# Mutating a nanobody against a Bacteroides DUF2019 protein

The target is a DUF2019 domain-containing protein from Bacteroides.

Target sequence: METMKIENVDEALCLFEEAAIKQEEAVRSGKSKIANRNYDKIKSIVIFLKNNKSLGRLAVYYVHPNLSVRAWAASYLLPLYEKESIRVLKEIVNMKTFGSLDAEMTIKEWKNGNLRNFYTL

Starting nanobody, numbered sequentially along the chain: EVQLVESGGGVVQPGRSLRLSCAASGFTFSSSYMSWVRQAPGKGLEWIGDISTGGTLYYNPSLKSLVTISRDDSTNTLYLQMNSLRAEDTAIYYCAKRGQPLQGPDFLWGKGTLVTVSS

A model of the two together, with the target as the first chain:
């Protein structure tokens, strides 16, 4: 796992946005190493946000024009803002597009209690 | 070792149908979300569709009427049925294993099978 240096919460939010966009672009392009690296970057950024009691700041991304950013933010906010996060993910499911499967998987696994590793930090 | 091996490609005439297979090994197929994508000569990757563990399907809207994705968990096989093939459907077709969205990076790409639609 790559180690990131993040200096403050505002930088973390920008890096989260960047990593979420790059992660989806890599998946769409079949570039597995890049996709997995950006997955790890997202996780590292979330750890920083949690340690700084700032995870809730991701809620600004609920309405982000990029659906990957929106979906990643809603996914990590499920424990904190369950109702709103599920609403956002369901909107993506109903679009029936590339990210809809990921949104469906996230809702299903959340309701089944299968996301423990995702939130264990 | 985790592997995805596509098969069933080849040269077909326009208007014909073709079914592609993807044989999976080295992971629990029945617990995995799967995808089909394709790449035409000189073009970027085009998403075809996804299938969940429960069989829920998501399709590229431009291809929805032309393709059907299915899975057989008893044989660890993913299928892509393509109908009324056209020259623009010529591409390398890949299956992909989706990682669990929130459990770690394990996205995996198959080796691909070439479909050539030609008179």
């Amino acid at each position: 796992m790559e180690t990131m240096k993040i200096e403050n919460v505002d930088e973390a939010l920008c890096l989260f946005e960047e990593a979420a966009i790059k992660q989806e672009e890599a998946v769409r392009s079949g570039k597995s190493k890049i996709a997995n690296r950006n997955y790890d970057k997202i996780k590292s950024i979330v750890i920083f946000l949690k340690n700084n009691k700032s995870l809730g700041r991701l809620a600004v991304y609920y309405v982000h024009p990029n659906l990957s950013v929106r979906a990643w933010a809603a996914s990590y906010l499920l424990p904190l803002y369950e109702k709103e996060s599920i609403r956002v993910l369901k909107e993506i499911v109903n679009m029936k597009t590339f990210g809809s499967l990921d949104a469906e998987m996230t809702i299903k696994e959340w309701k089944n209690g299968n996301l423990r590793n995702f939130y264990t930090l | 070792e985790v592997q995805l091996v596509e098969s069933g490609g080849g040269v077909v005439q326009p208007g014909r149908s073709l079914r592609l297979s993807c044989a999976a090994s080295g992971f629990t197929f029945s617990s995995s979300y799967m995808s089909w994508v394709r790449q035409a000569p000189g073009k970027g990757l085009e998403w075809i569709g996804d299938i969940s563990t429960g069989g829920t399907l998501y399709y590229n809207p431009s291809l929805k009427s032309l393709v059907t994705i299915s899975r057989d968990d008893s044989t660890n096989t993913l299928y892509l049925q393509m109908n009324s093939l056209r020259a623009e459907d010529t591409a390398i077709y890949y299956c992909a294993k989706r990682g669990q969205p929130l459990q770690g990076p394990d996205f995996l790409w198959g080796k691909g099978t070439l479909v050539t639609v030609s008179s």

All structures and outcomes here are computational predictions, evaluated at the binding interface rather than measured.

## Trial 1: Y33K

Y33K gives a predicted loss against the starting design. Binder Tyr33, in CDR1, rests against target Leu101 and Met105; with lysine there, the model cannot place the nanobody reliably. A charge probably suits this nonpolar patch poorly. The start remains the running best.

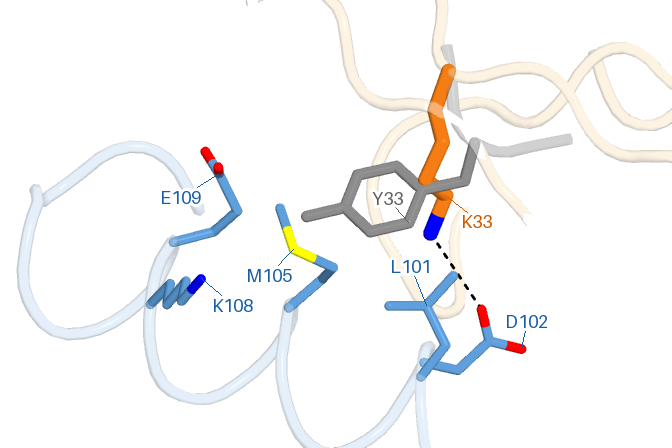
Y33K, with the old side chain gray, the new one orange, and target Leu101, Asp102, Met105, Lys108 and Glu109 blue. In every panel, a dashed line is a polar contact in that particular model; the discussion ignores those that don't recur across predictions.

## Trial 2: I51L+R98L+D106E

I51L+R98L+D106E is far less likely to bind, by the model, and has no dependable pose. Binder Ile51 only grazes the target and Asp106 makes no steady contact, but Arg98, in CDR3, lies against target Leu101 and forms a salt bridge with target Asp102. Leucine cannot pair charges, making R98L the likeliest cause.

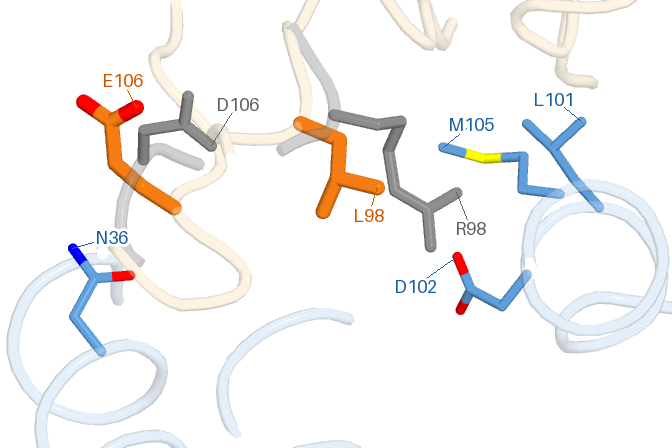
R98L+D106E overlaid on the earlier pose, near target Asn36, Leu101, Asp102 and Met105.

## Trial 3: S32Y+L102I+F107P

A large predicted loss follows S32Y+L102I+F107P, leaving the placement uncertain. Binder Ser32 has no stable partner, while Phe107 touches target Val27. Binder Leu102 nestles against target Trp72, Ser75 and Phe118, with a backbone hydrogen bond to Tyr39. Isoleucine's branching or proline's rigidity could distort CDR3, but their effects are not separated.

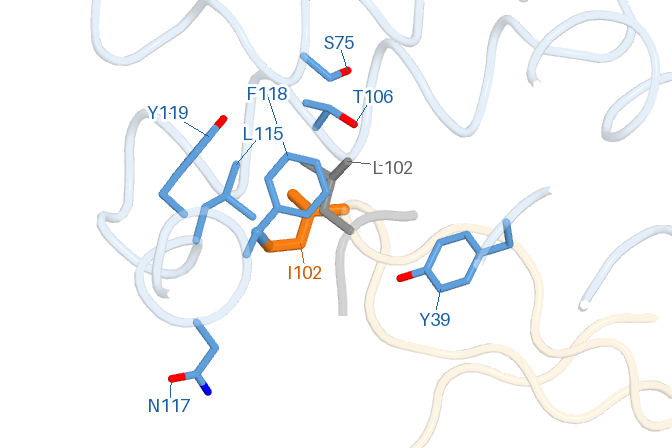
L102I among target residues including Tyr39, Ser75, Leu115 and Phe118.

## Trial 4: G54D+P101K+P105V

G54D+P101K+P105V brings a large predicted gain and becomes the running best. In CDR2, binder Asp54 forms a salt bridge with target Lys108 where glycine had no steady contact, although it also approaches the like-charged target Glu104.

In CDR3, position 101 trades target Met105 and Thr106 for Tyr39, and position 105 trades target Asn36 for nonpolar Val27. The unchanged binder Gln103 now meets target Trp72 and hydrogen-bonds to Ser75, with a backbone bond to Gln23. Removing the prolines may let the loop settle better, though no single mutation can be credited.

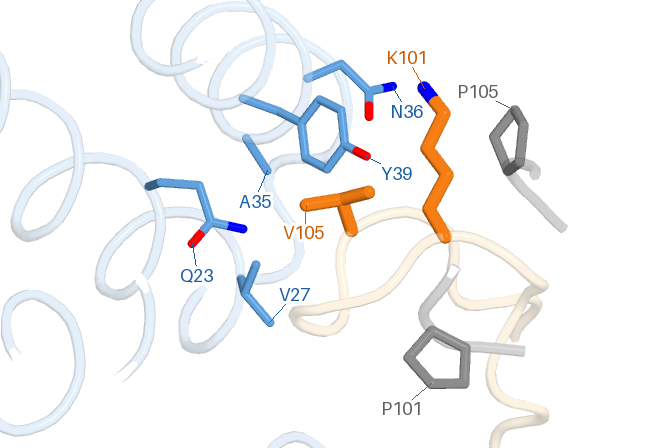
P101K+P105V, with the old binder overlaid on the new pose, near target Gln23, Val27, Asn36 and Tyr39.

## Trial 5: D54Q

With D54Q, the nanobody is less likely to bind, by the model. Glutamine removes the like-charge pairing with target Glu104, but merely brushes target Lys108. In this design the salt bridge apparently outweighs the repulsion, and binder Asp54 stays.

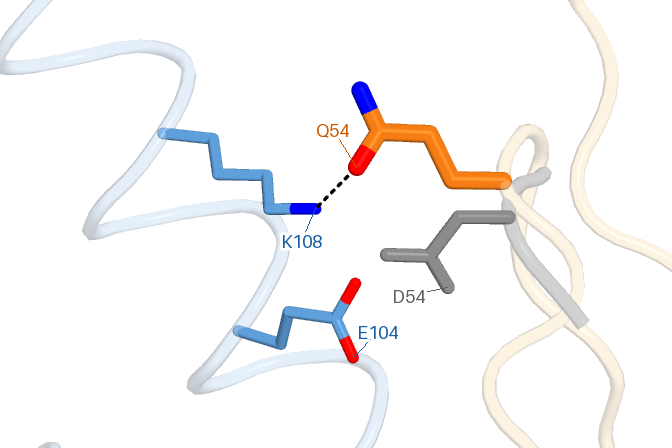
D54Q beside target Glu104 and Lys108.

## Trial 6: D50Y+T56S+Y59F

D50Y+T56S+Y59F produces a large predicted loss and is set aside. Binder Tyr50 keeps aspartate's contact with target Leu101 and adds Met105, while positions 56 and 59 remain marginal. However, the pose moves, and binder Gln103 loses target Gln23, Trp72 and Ser75. Extra bulk in CDR2 may be pushing CDR3 out of place.

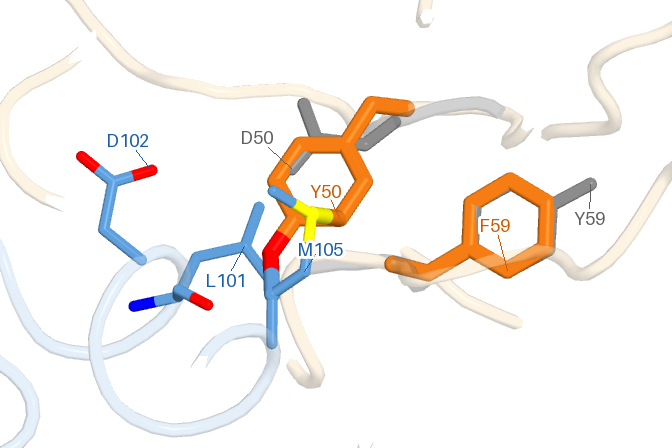
D50Y+Y59F, with the old binder overlaid on the new pose, near target Leu101, Asp102 and Met105.

## Trial 7: Y58P

By the model, Y58P makes binding far less likely. Binder Tyr58, in CDR2, lies across target Lys96, Ser100 and Leu101 and hydrogen-bonds to Glu104. Proline yields no reliable complex, probably because it removes that broad surface and constrains the backbone.

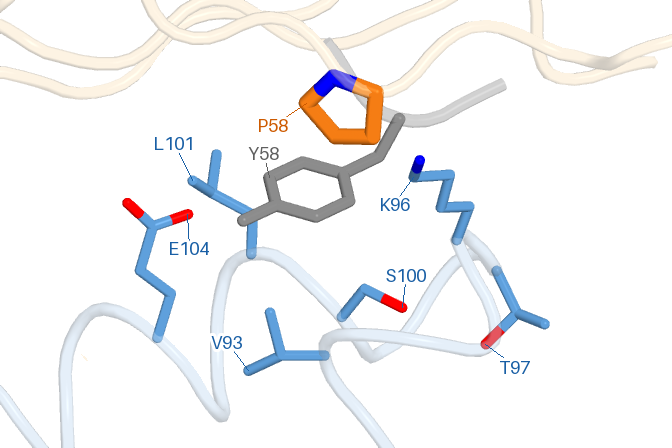
Y58P with target residues including Lys96, Ser100, Leu101 and Glu104.

## Trial 8: Y58R+Y59D+R98S

The result of Y58R+Y59D+R98S is a large predicted loss, with no settled pose. Binder Tyr59 is peripheral, so the likelier explanation is removing both the binder's Tyr58 ring and its Arg98 salt bridge to target Asp102.

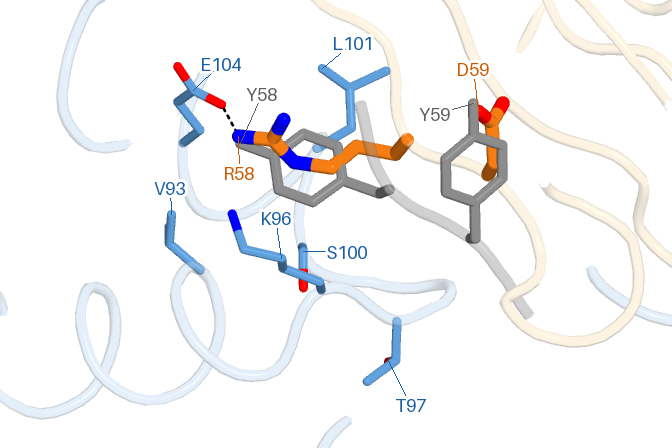
Y58R+Y59D near target Lys96, Thr97, Leu101 and Glu104.

## Trial 9: Y58T+Q103N

Y58T+Q103N is much less likely to bind, by the model, which finds no convincing placement. Both side chains shorten. Binder Thr58 probably cannot cover tyrosine's patch, and Asn103 may miss glutamine's hydrogen bond to target Ser75.

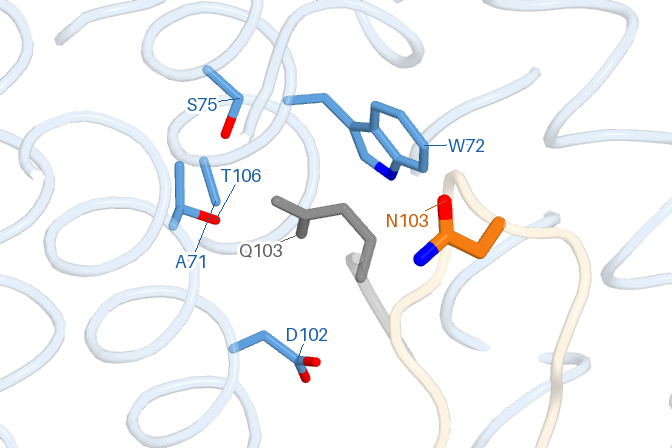
Q103N overlaid on the earlier pose, near target Trp72, Ser75 and Asp102.

## Trial 10: Y33P+Q103T

Y33P+Q103T gives a predicted gain, and both mutations join the running best. Binder Pro33 keeps the contacts with target Leu101 and Met105, suggesting that this patch needs no aromatic ring. Binder Thr103 gives up glutamine's contacts and only skims target Tyr39.

Nearby, binder Lys101 now lies against target Trp72 and Asp102, and binder Gln100 takes over from Leu102 against target Leu115. This CDR3 rearrangement may explain the gain, though neither mutation is tested alone.

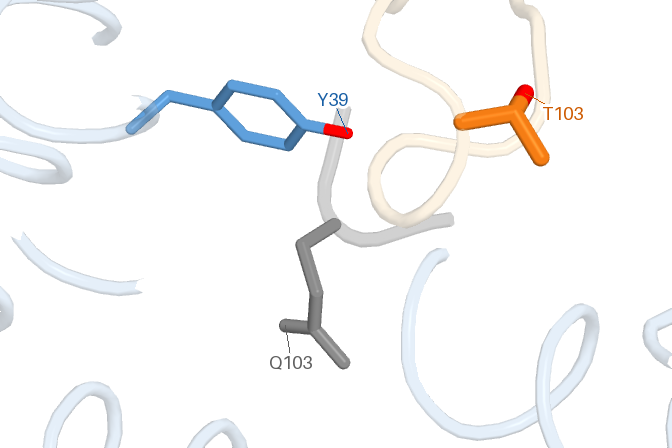
Q103T beside target Tyr39, with the old binder overlaid on the new pose.

## Trial 11: K101M+G104F+D106I

K101M+G104F+D106I incurs a large predicted loss. The nanobody shifts, and its residue 101 leaves target Trp72 and Asp102 for Phe118. Binder Phe104 and Ile106 only brush the target, and positions 102 and 104 lose their backbone hydrogen bonds to target Tyr39. Binder Asp54 regains its bridge to target Lys108 and binder Thr103 reaches target Trp72, apparently without making up for the disturbed loop.

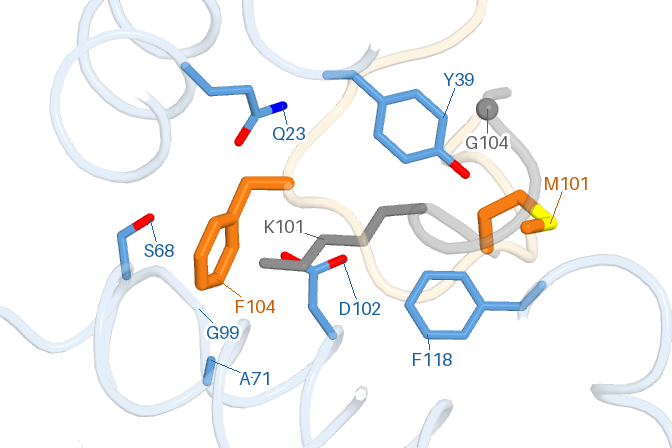
K101M+G104F among target residues including Gln23, Tyr39, Asp102 and Phe118.

## Trial 12: K101M

On its own, K101M is a predicted loss, smaller than that of the previous combination. Methionine still touches target Trp72 and Asp102, so lysine's advantage may be its positive charge near the aspartate. Binder Gln100 also loses target Leu115, while binder Asp54 again pairs with target Lys108. Lysine is retained.

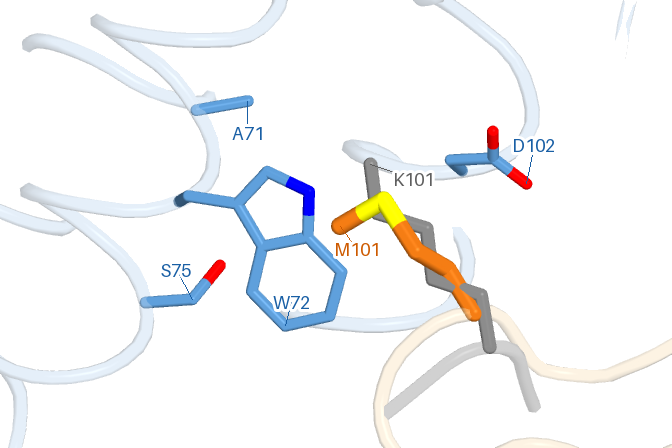
K101M near target Ala71, Trp72, Ser75 and Asp102.

## Trial 13: S52I+Y58A

S52I+Y58A leaves the nanobody far less likely to bind, by the model, and its position unresolved. Binder Ser52 lightly touches target Leu101 and Glu104, where isoleucine could crowd. Stripping away the binder's Tyr58 ring is the stronger suspect.

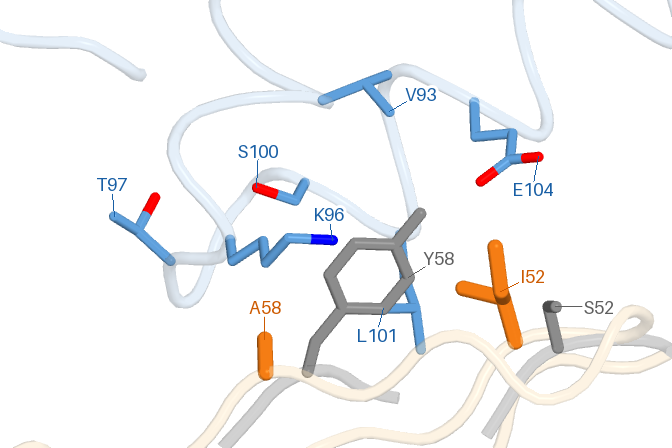
S52I+Y58A near target Lys96, Ser100, Leu101 and Glu104.

## Trial 14: R98N+D106H

For R98N+D106H, the predicted loss is large, and no trustworthy pose emerges. Binder Asp106 has no regular target partner, which points toward position 98: short, neutral asparagine cannot replace arginine's salt bridge to target Asp102.

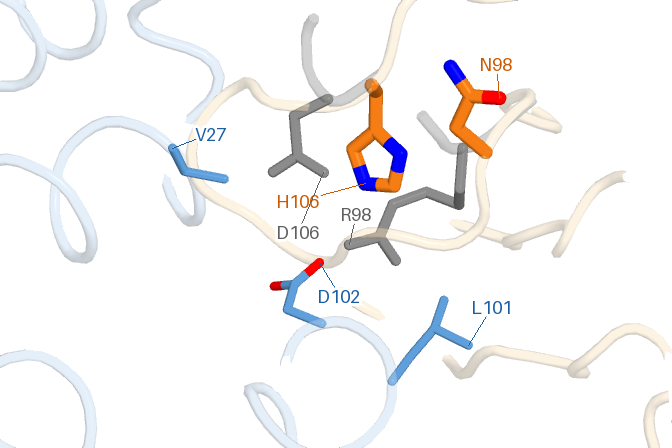
R98N+D106H overlaid on the earlier pose, near target Val27, Leu101 and Asp102.

## Trial 15: F107D

F107D is more likely to bind, by the model, and becomes the running best. Binder Asp107 gives up phenylalanine's contact with target Val27 and finds no steady replacement.

Elsewhere, binder Tyr58 reaches target Val93, binder Leu102 reaches target Tyr76, and binder Thr103 gains a backbone hydrogen bond to target Tyr39, although binder Gln100 loses target Leu115. The benefit therefore seems indirect, arising from how other residues sit.

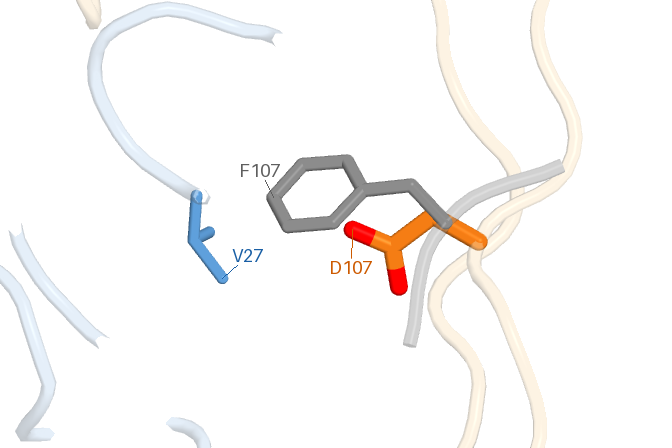
F107D beside target Val27.

## Trial 16: P33M+R98N+L102H

A large predicted loss accompanies P33M+R98N+L102H, with no clear binding pose. Binder Leu102 occupies a mostly hydrophobic site formed by target Trp72, Ser75, Tyr76, Leu115 and Phe118, which may disfavor the more polar histidine. The binder also loses its Arg98 charge and gains bulk at position 33, so the blame cannot be divided.

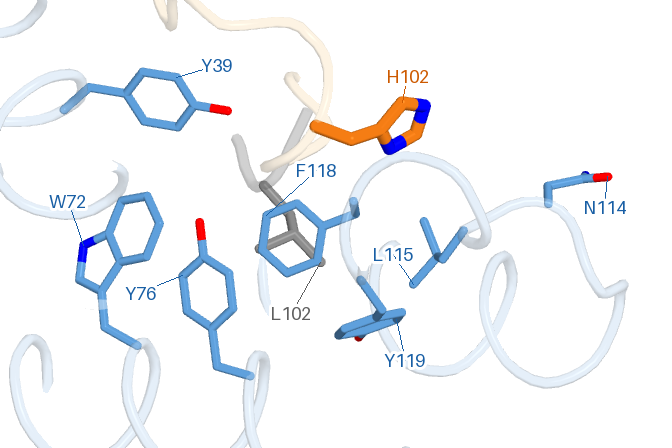
L102H among target residues including Tyr39, Trp72, Tyr76, Leu115 and Phe118.

## Trial 17: G104I

G104I makes binding less likely, by the model, and is not kept. Binder Gly104 has a backbone hydrogen bond to target Tyr39; isoleucine instead presses against target Asn36 and Tyr39. Binder Leu102 and Val105 find new partners, but the contacts gained with F107D disappear. A bulky side chain probably reshapes a turn that glycine accommodates easily.

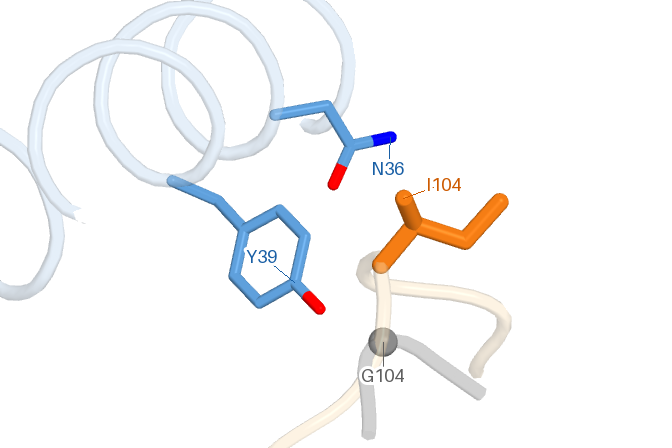
G104I beside target Asn36 and Tyr39.

## Trial 18: L57G+Y58K

L57G+Y58K shows a large predicted loss and cannot be placed with confidence. Binder Leu57 hardly reaches target Lys96, though glycine could loosen CDR2. Lysine at binder position 58 removes the ring and may be repelled by that same target lysine.

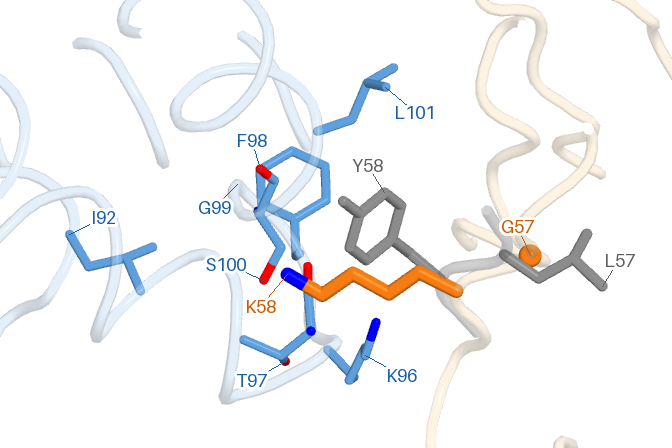
L57G+Y58K overlaid on the earlier pose, near target Lys96, Thr97, Ser100 and Leu101.

## Trial 19: P33A+Y58F+Y59S

P33A+Y58F+Y59S leaves predicted binding essentially unchanged, so the running best stands. Binder Ala33 keeps target Leu101 but loses Met105. Binder Phe58 covers much of tyrosine's patch, without the contact to target Val93 or the hydrogen bond to Glu104. Binder Ser59 adds a hydrogen bond between its backbone and that of target Lys96. The ring at 58 seems more important than the hydroxyl, though gains and losses may be cancelling.

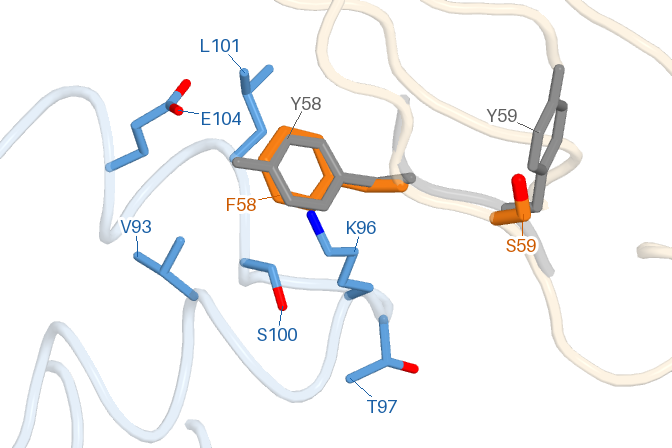
Y58F+Y59S near target Val93, Lys96, Leu101 and Glu104.

## The final design and what the target favors

The overall best carries Y33P+G54D+P101K+Q103T+P105V+F107D. It is a large predicted gain over the start, with a confidently modelled interface.

Final sequence: EVQLVESGGGVVQPGRSLRLSCAASGFTFSSSPMSWVRQAPGKGLEWIGDISTDGTLYYNPSLKSLVTISRDDSTNTLYLQMNSLRAEDTAIYYCAKRGQKLTGVDDLWGKGTLVTVSS

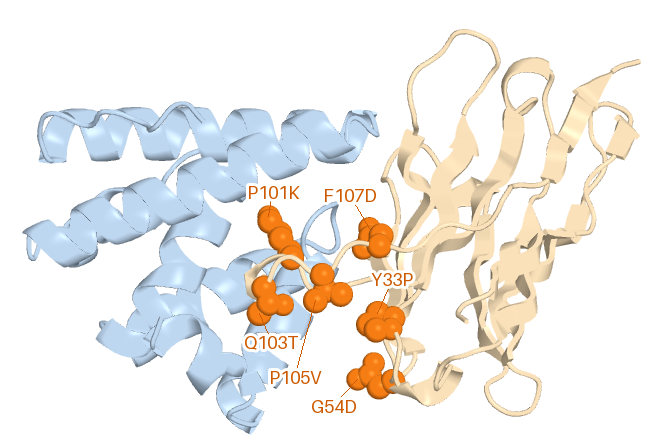
The final complex, with the target pale blue, the binder pale orange, and side chains that differ from the start as orange spheres.

Around target Leu101, the predictions favor an aromatic ring at binder position 58, an uncharged packing residue such as proline at 33, and arginine at 98 to pair with target Asp102. Every replacement of Arg98 accompanies a large predicted loss, though always alongside other mutations. The binder's framework Leu45 and Trp47 add packing but remain untested.

In CDR3, the predictions favor Lys101 beside target Trp72 and Asp102, Leu102 in the neighboring aromatic site, and small residues, Thr103 and Gly104, that make backbone hydrogen bonds to target Tyr39. Aspartate is preferred to phenylalanine at binder position 107. It is also preferred to glutamine at 54, although that salt bridge is absent from the final pose.

The model argues against lysine at binder position 33, nonaromatic residues at 58, methionine at 101, and bulk at 104 or possibly 50. A new local contact appears to be worth little when it unsettles CDR3.